Mutating an antibody Fv against a Basidiomycota RRM domain-containing protein

Target, an RRM domain-containing protein from Basidiomycota: MPDKYQPPNKILFIQNLPENAGKDALEVLFKQYPNLVEVRTIPGRSNTTFVEYVDATSSGVAKDALHNYKFDGKHKIKVTFAKQ

Starting Fv, numbered sequentially along each chain: VH: DVQLQESGPSLVKPSQTLSLTCSVTGDSITNKKWSWIRKFPGNRLEYMGYVMGEDDTNYNPSLKSRISITRDTSKNQYYLDLNSVTTEDTATYYCANLALYYWGQGTLVTVSA VL: DIVLTQSPATLSVTPGNSVSLSCRASQSINGRLHWYQQKSHESPRLLIKYATSLQSGIPSRFRGRGRGTRFRLSINSVETEDFGMYFCQQLADELYTFGGGTKLEIK

This is the structural model for those sequences.
Amino acid sequence: MPDKYQPPNKILFIQNLPENAGKDALEVLFKQYPNLVEVRTIPGRSNTTFVEYVDATSSGVAKDALHNYKFDGKHKIKVTFAKQ
Amino acid sequence: DVQLQESGPSLVKPSQTLSLTCSVTGDSITNKKWSWIRKFPGNRLEYMGYVMGEDDTNYNPSLKSRISITRDTSKNQYYLDLNSVTTEDTATYYCANLALYYWGQGTLVTVSA
Amino acid sequence: DIVLTQSPATLSVTPGNSVSLSCRASQSINGRLHWYQQKSHESPRLLIKYATSLQSGIPSRFRGRGRGTRFRLSINSVETEDFGMYFCQQLADELYTFGGGTKLEIK
């Protein structure tokens, strides 16, 4: 589903994470973009994570920068605005 | 502070390959999307594509048969190669990181016999 | 492709007056639009992010609005340094597109 259908949200939803993309690695990656608040792992779902920024503009910067990033050279992560 | 600087020839003959280098200082090019954009005479801007990893590229479909964007992390540089140029490829070429709003100064490349 | 149509192509204004520039998207882009200024022989300069957010260091006389398909950039009390080209850019998908530009010139 195209991301254009989700309104901007300070919280991002990250999908298609490889098993070796742990919380620390995600924090290093996402803190390259300003105003990171937290990386929130989801119990029981190792291939998804929520990432929060101070506001929707800040999260939008990170989404634009990191959508389709390949941790392992193979899997493109999907970065979208979280549903409200 | 982050700086992007384009370098390469200012004149290229038709049918040849246009090759440009973007040198990035003040930040590592790893884990980021690095783009090329060009501005034609008449002020039309065209997004050309980005590189993010060795085989992690995204190209404008109108250029896909002719374009290659690559990088060298040891030199902190990335590159544009545009094959089989014509006079319609005359433009000012910019390297950029659009997510962080860094732009190079631009370099004019003229394609002329 | 998402087409951005900017109008007018040229806008002549006396310094001190206010102007409004239009950018219309061919489909809803849900606020995913940036505004740039570009003066002669310079690279584009970001003014407004995500339709409404003023970039750091940009004067408050610049204001963006819009969310769906209709976007406007307002410049309150135009100053002489504001003359130049203005472009909108969409980021609703990774095939980024730009509007054709509005030239802001002295009347």

All structures and binding changes described here were computed, and none was checked by experiment.

Design 1. The starting Fv, serving as the template, received heavy-chain Lys33 to Thr and light-chain Ser28 to Ala. Lys33 had hydrogen-bonded to the backbone of target Asp64 and His67 and rested against Ala65, while Ser28 had no steady contact. The predicted effect was strongly negative. No reliable binding pose emerged, plausibly because threonine is too short to reach that backbone.

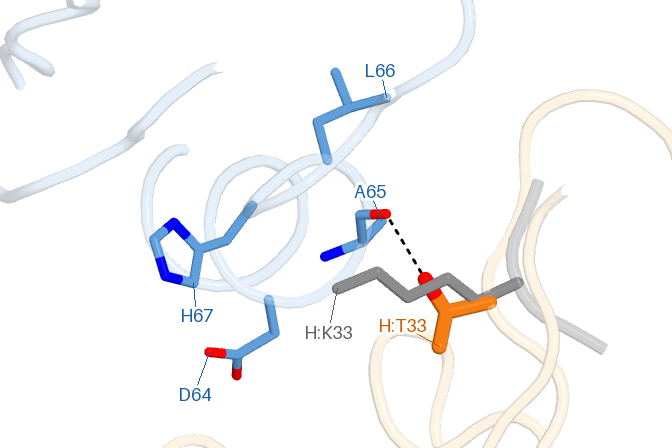
Heavy-chain Lys33 to Thr near target Asp64 to His67, with the old side chain gray, the new one orange and target residues blue. Throughout, dashed lines are the polar contacts of just the one model drawn; only those that persist from model to model count as bonds in the text.

Design 2. Heavy-chain Met52 to Arg was paired with light-chain Ser28 to Thr. Met52, in CDR-H2, had lain against target Leu66 and Tyr69; Ser28 was free of steady contacts. Predicted affinity increased, and this became the template. Arg52 kept the Tyr69 contact and hydrogen-bonded to the backbone of target Ala65, His67 and Asn68, although heavy-chain Lys33 lost its His67 bond. Thr28 only grazed target Tyr5, so arginine was the likelier contributor: its guanidinium group suits the carbonyls exposed where a helix ends.

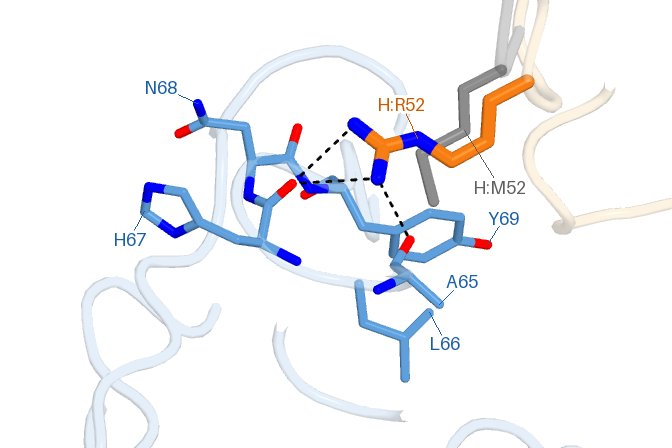
Heavy-chain Met52 to Arg beside target Ala65 to Tyr69.

Design 3. The mutations were heavy-chain Lys32 to Gln and Ala99 to Leu, plus light-chain Ala92 to Met. Lys32 had hydrogen-bonded to target Gln32, Ala99 had skimmed target Tyr33, Val61 and Ala65, and Ala92 had no lasting contact. Predicted binding was essentially unchanged, so the template stayed. The new glutamine preserved the hydrogen bond, Leu99 met target Asp64 and Ala65, and Met92 found no partner. Light-chain Glu94 lost its bond to target Asn68, perhaps offsetting the added packing.

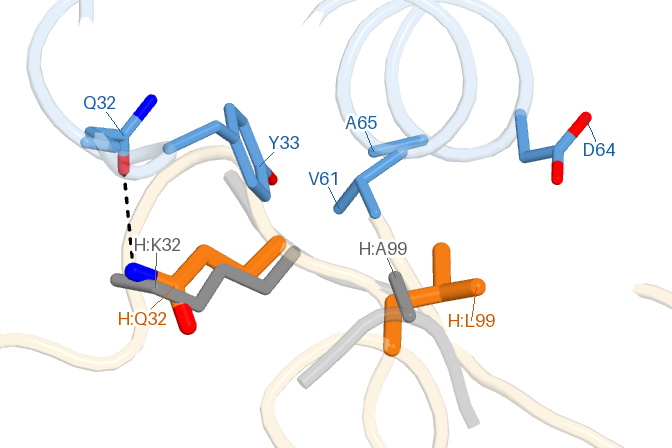
Heavy-chain Ala99 to Leu and Lys32 to Gln, with target Gln32, Tyr33, Val61, Asp64 and Ala65.

Design 4. The light chain received Asn30 to Phe, Ser53 to Trp and Tyr96 to Lys. Asn30 had brushed target Tyr5, Gln6 and Pro8, Ser53 had hydrogen-bonded to target Thr57, and Tyr96 had lightly touched target Asp64. This was a much poorer predicted binder, with no dependable pose. Large aromatic rings in place of small polar side chains may have crowded the interface.

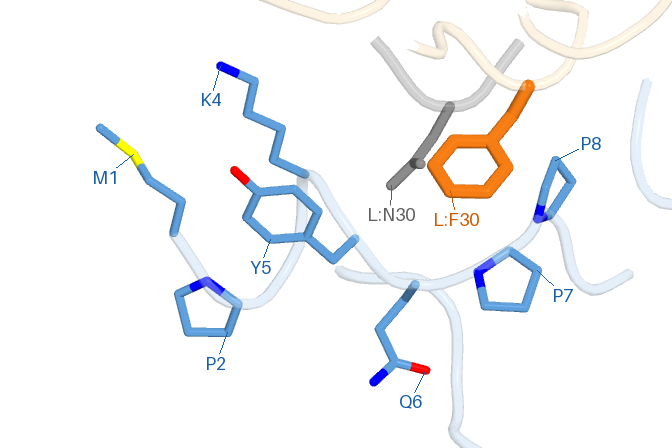
Light-chain Asn30 to Phe near target Met1, Pro2 and Lys4 to Pro8.

Design 5. Heavy-chain Lys32 to Gln returned, with heavy-chain Leu100 to Gln. Lys32 had bonded to target Gln32, and Leu100, in CDR-H3, had leaned on target Tyr33. The pair was expected to hurt and was dropped. The pose was uncertain; altering both contacts with these adjacent target residues at once may have loosened that edge.

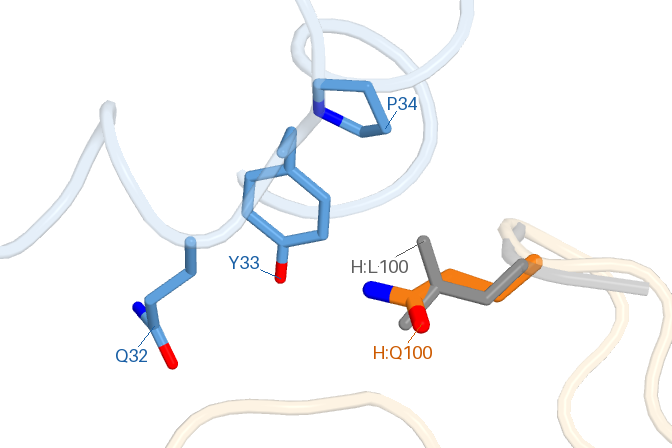
Heavy-chain Leu100 to Gln beside target Gln32, Tyr33 and Pro34.

Design 6. Light-chain Arg32 to Tyr came with light-chain Leu91 to Lys. Arg32 had sat near the like charge of target Lys63, and Leu91 had just reached target Asp64. Predicted affinity held level, and the template was retained. Tyr32 packed against target Tyr5, Lys63 and Phe81 and hydrogen-bonded to the Gln6 backbone, while Lys91 formed a salt bridge with Asp64. Losses elsewhere, including heavy-chain Lys32's bond to target Gln32, may have cancelled these gains.

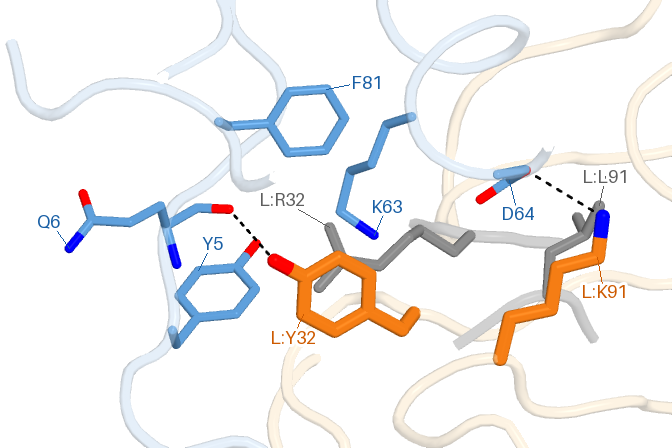
Light-chain Arg32 to Tyr and Leu91 to Lys among target Tyr5, Gln6, Lys63, Asp64 and Phe81.

Design 7. Heavy-chain Lys33 to Tyr was combined with light-chain Tyr96 to Arg. Lys33 had bonded to the backbone of target Asp64, a residue Tyr96 only brushed. The modelled interface deteriorated sharply, leaving no trustworthy pose. A rigid ring probably could not mimic lysine's flexible reach, though losing Tyr96 could also have mattered.

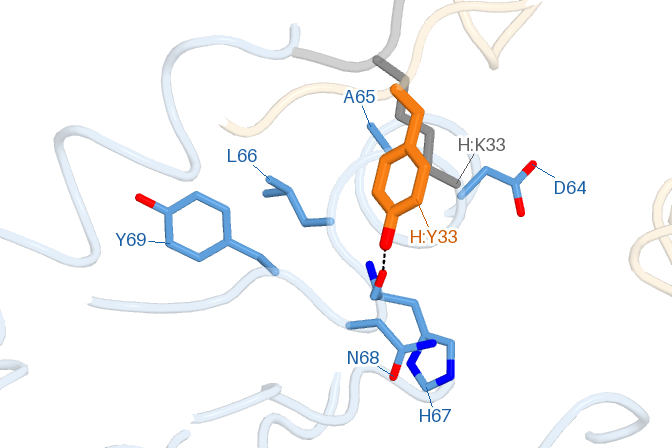
Heavy-chain Lys33 to Tyr beside target Asp64 to Tyr69.

Design 8. The heavy chain took Arg52 to Ile and Ala99 to Phe. Arg52 had bonded to the target backbone at Ala65, His67 and Asn68, whereas Ala99 made only glancing contacts. The predicted effect was neutral, and neither mutation was kept. Ile52 retained only the packing on target Tyr69, but Phe99 settled against target Asp64 and Ala65, possibly compensating for the lost hydrogen bonds.

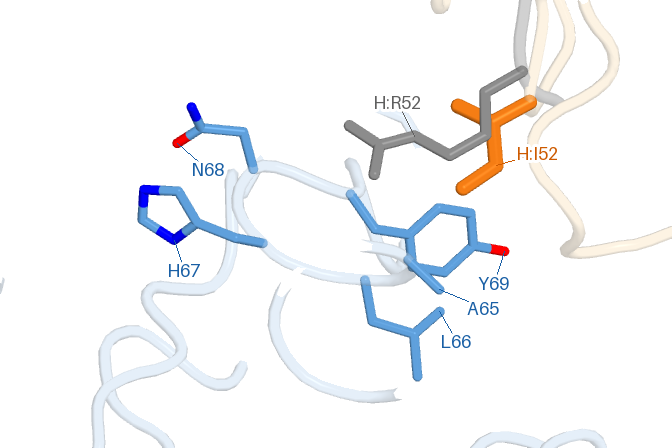
Heavy-chain Arg52 to Ile near target Ala65 to Tyr69.

Design 9. Heavy-chain Arg52 to Ile again removed the backbone-binding arginine, now alongside heavy-chain Glu54 to Val at a position with no steady target contact. Predicted affinity decreased steeply. No convincing pose was found, consistent with isoleucine needing compensation that Val54 did not supply.

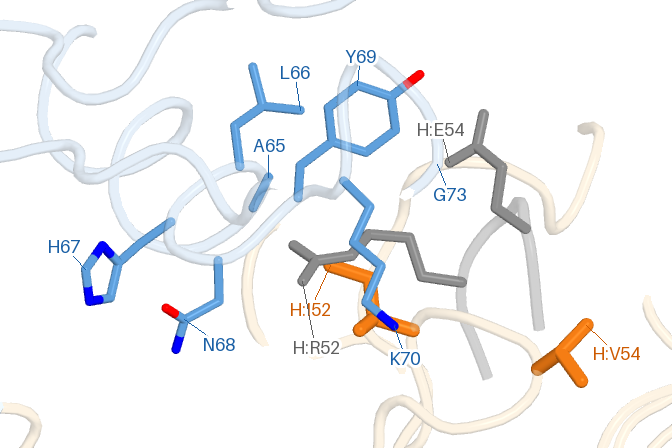
Heavy-chain Arg52 to Ile and Glu54 to Val, with target Ala65 to Lys70 and Gly73.

Design 10. The same heavy-chain Arg52 to Ile mutation was joined by light-chain Gln27 to Ile. Gln27 had only grazed target Lys4 and Tyr5. The result was a far poorer predicted binder whose pose was unresolved. With so peripheral a second mutation, the loss of arginine's hydrogen bonds was the likelier cause.

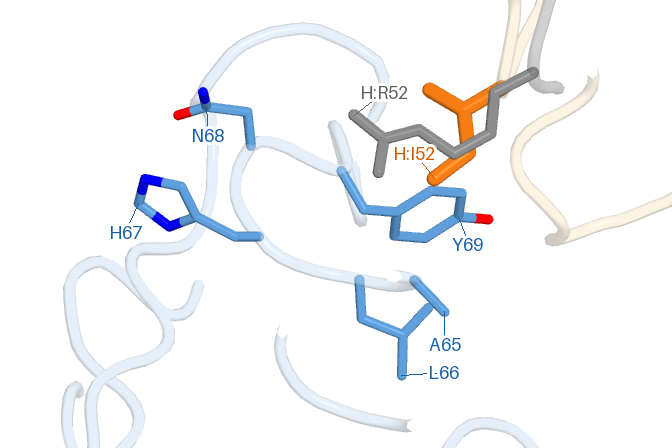
Heavy-chain Arg52 to Ile facing target Ala65 to Tyr69.

Design 11. Heavy-chain Asp56 to Leu accompanied light-chain Leu91 to His and Tyr96 to Ala. Asp56 had skimmed target Asn68, Tyr69 and Lys70, and the light-chain pair had skimmed target Asp64. These mutations were expected to hurt considerably, and no firm pose emerged. Such faint contacts did not explain the result, although Tyr96 might have supported the surrounding loops.

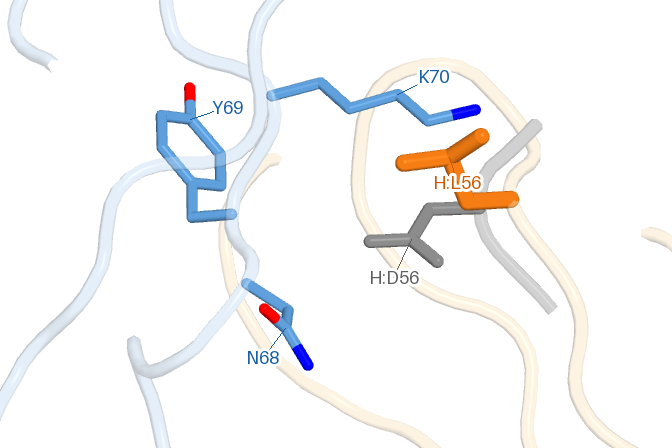
Heavy-chain Asp56 to Leu near target Asn68, Tyr69 and Lys70, with the variant laid onto the template's pose.

Design 12. Heavy-chain Asn31 to Asp and Lys33 to Arg were made with light-chain Thr28 to Asp. Asn31 had hydrogen-bonded to target Tyr69, Lys33 had bonded to the target Asp64 backbone, and Thr28 had brushed target Tyr5. The modelled interface deteriorated badly, with no credible pose. Arginine kept the charge at position 33, so either its bulkier tip fitted poorly or the new aspartates were unfavorable.

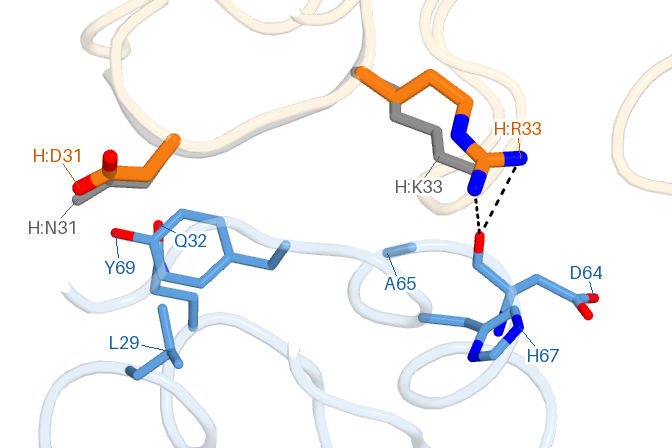
Heavy-chain Asn31 to Asp and Lys33 to Arg, with target Leu29, Gln32, Asp64, Ala65, His67 and Tyr69.

Design 13. Heavy-chain Arg52 to Tyr was tested with light-chain Glu94 to Gln. Both original residues had hydrogen-bonded to target Asn68, Arg52 through the target backbone. The predicted effect was large and negative. The pose could not be established, perhaps because both holds on this segment were disturbed together.

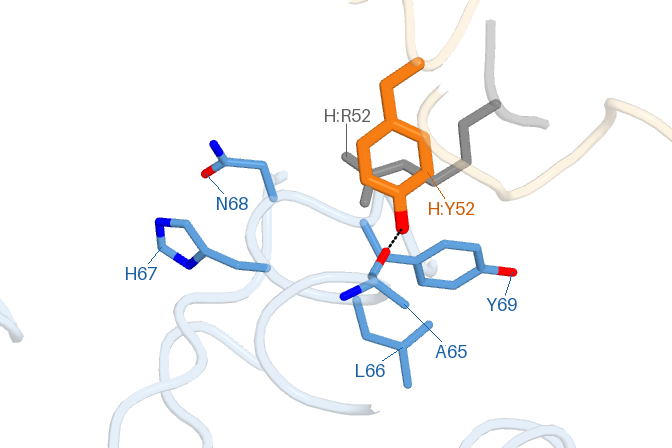
Heavy-chain Arg52 to Tyr beside target Ala65 to Tyr69.

Design 14. The heavy chain received Lys33 to Ser and Leu100 to Ile. Lys33 had contacted target Asp64 and Ala65, and Leu100 had rested on target Tyr33. Predicted affinity decreased greatly, and no reliable pose remained. Short, aromatic and charged replacements for Lys33 had now all appeared in much poorer designs, suggesting a specific need for lysine, though none was tested alone.

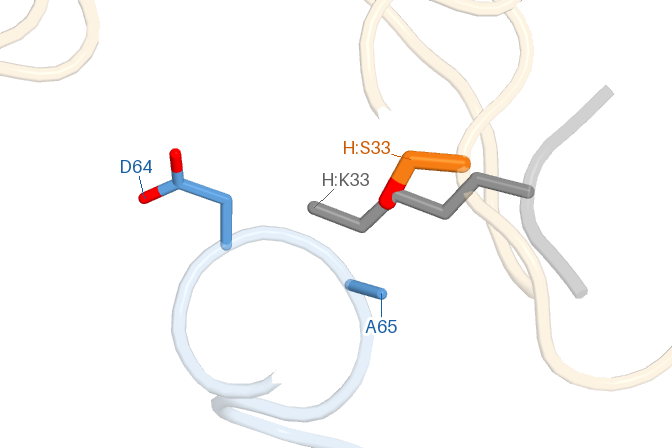
Heavy-chain Lys33 to Ser near target Asp64 and Ala65.

Design 15. The light chain took Arg32 to Tyr, Lys49 to Ile and Ala92 to Val. Arg32 had been close to target Lys63, framework Lys49 had touched target Thr57, and Ala92 had no steady partner. The modelled interface improved, giving a new template. Tyr32 hydrogen-bonded to the backbone of target Lys4 and Gln6 and packed against Tyr5 and Phe81; Ile49 kept the Thr57 contact, and Val92 reached Tyr5. Less charge repulsion and more nonpolar packing probably helped, but design 6 suggested that Tyr32 depended on its accompanying mutations.

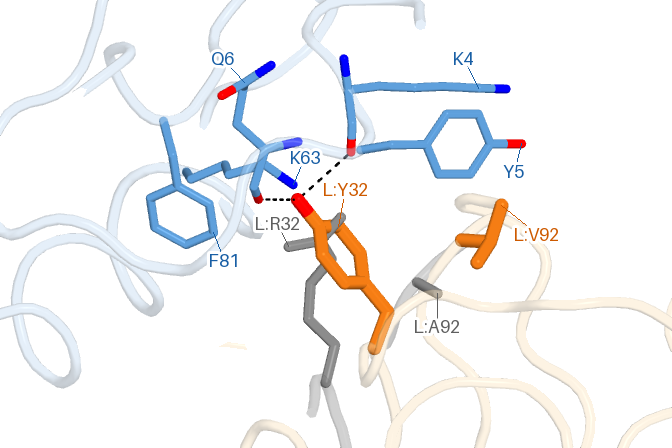
Light-chain Arg32 to Tyr and Ala92 to Val among target Lys4, Tyr5, Gln6, Lys63 and Phe81.

Design 16. Light-chain Asn30 to Ser was paired with light-chain Leu91 to Lys. In the new template, Asn30 had lain against target Tyr5 and Leu91 had grazed target Asp64. This was a better predicted binder, and both mutations were carried forward. Ser30 added a hydrogen bond to the Tyr5 backbone, Lys91 formed a salt bridge with Asp64, and light-chain Glu94 regained its bond to target Asn68. Closer polar matching likely contributed, though neither mutation was isolated.

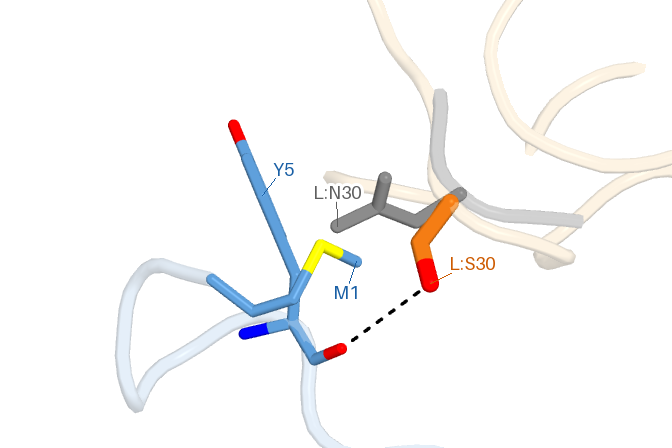
Light-chain Asn30 to Ser beside target Met1 and Tyr5.

Design 17. Heavy-chain Leu100 to Gln was combined with light-chain Ser53 to Thr. Leu100 had packed against target Tyr33 and Val61, while Ser53 by now only brushed target Thr57. The predicted effect was positive, and both were kept. Gln100 still touched Tyr33, Thr53 remained marginal, and light-chain Val92 gained contact with target Lys4. These small shifts did not clearly explain the gain; the contrast with design 5 suggested that Gln100's effect depended on context.

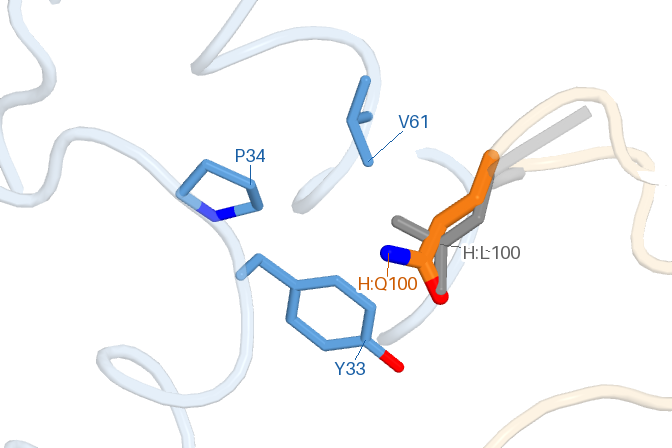
Heavy-chain Leu100 to Gln near target Tyr33, Pro34 and Val61.

Design 17 was the best overall, a far better predicted binder than the starting Fv, with a confidently modelled interface. It carried heavy-chain Arg52 and Gln100 and light-chain Thr28, Ser30, Tyr32, Ile49, Thr53, Lys91 and Val92.

Final Fv: VH: DVQLQESGPSLVKPSQTLSLTCSVTGDSITNKKWSWIRKFPGNRLEYMGYVRGEDDTNYNPSLKSRISITRDTSKNQYYLDLNSVTTEDTATYYCANLAQYYWGQGTLVTVSA VL: DIVLTQSPATLSVTPGNSVSLSCRASQTISGYLHWYQQKSHESPRLLIIYATTLQSGIPSRFRGRGRGTRFRLSINSVETEDFGMYFCQQKVDELYTFGGGTKLEIK

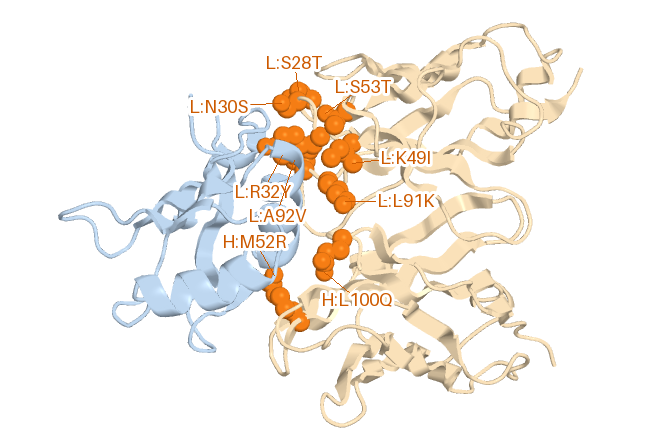
The final complex, with the target pale blue, the binder pale orange and side chains differing from the start as orange spheres.

The predictions favor long, positively charged hydrogen-bond donors facing the target backbone from Asp64 to Asn68: lysine at heavy-chain 33 and arginine at heavy-chain 52. Around them, the best model placed light-chain Lys91 against the charge of target Asp64, light-chain Glu94 at target Asn68, and heavy-chain Asn31 at target Tyr69. At the target's N-terminal segment and Phe81, the predictions favor a combination of light-chain side chains: small and polar at 30, aromatic and hydrogen-bonding at 32, and compact and nonpolar at 92.

They argue against replacing heavy-chain Lys33, removing heavy-chain Arg52 without compensating packing, or leaving a positive charge beside target Lys63. More tentatively, they disfavor bulky rings at light-chain 30 and 53 and any replacement of light-chain Tyr96. Since every design changed several residues, these preferences are best supported as combinations.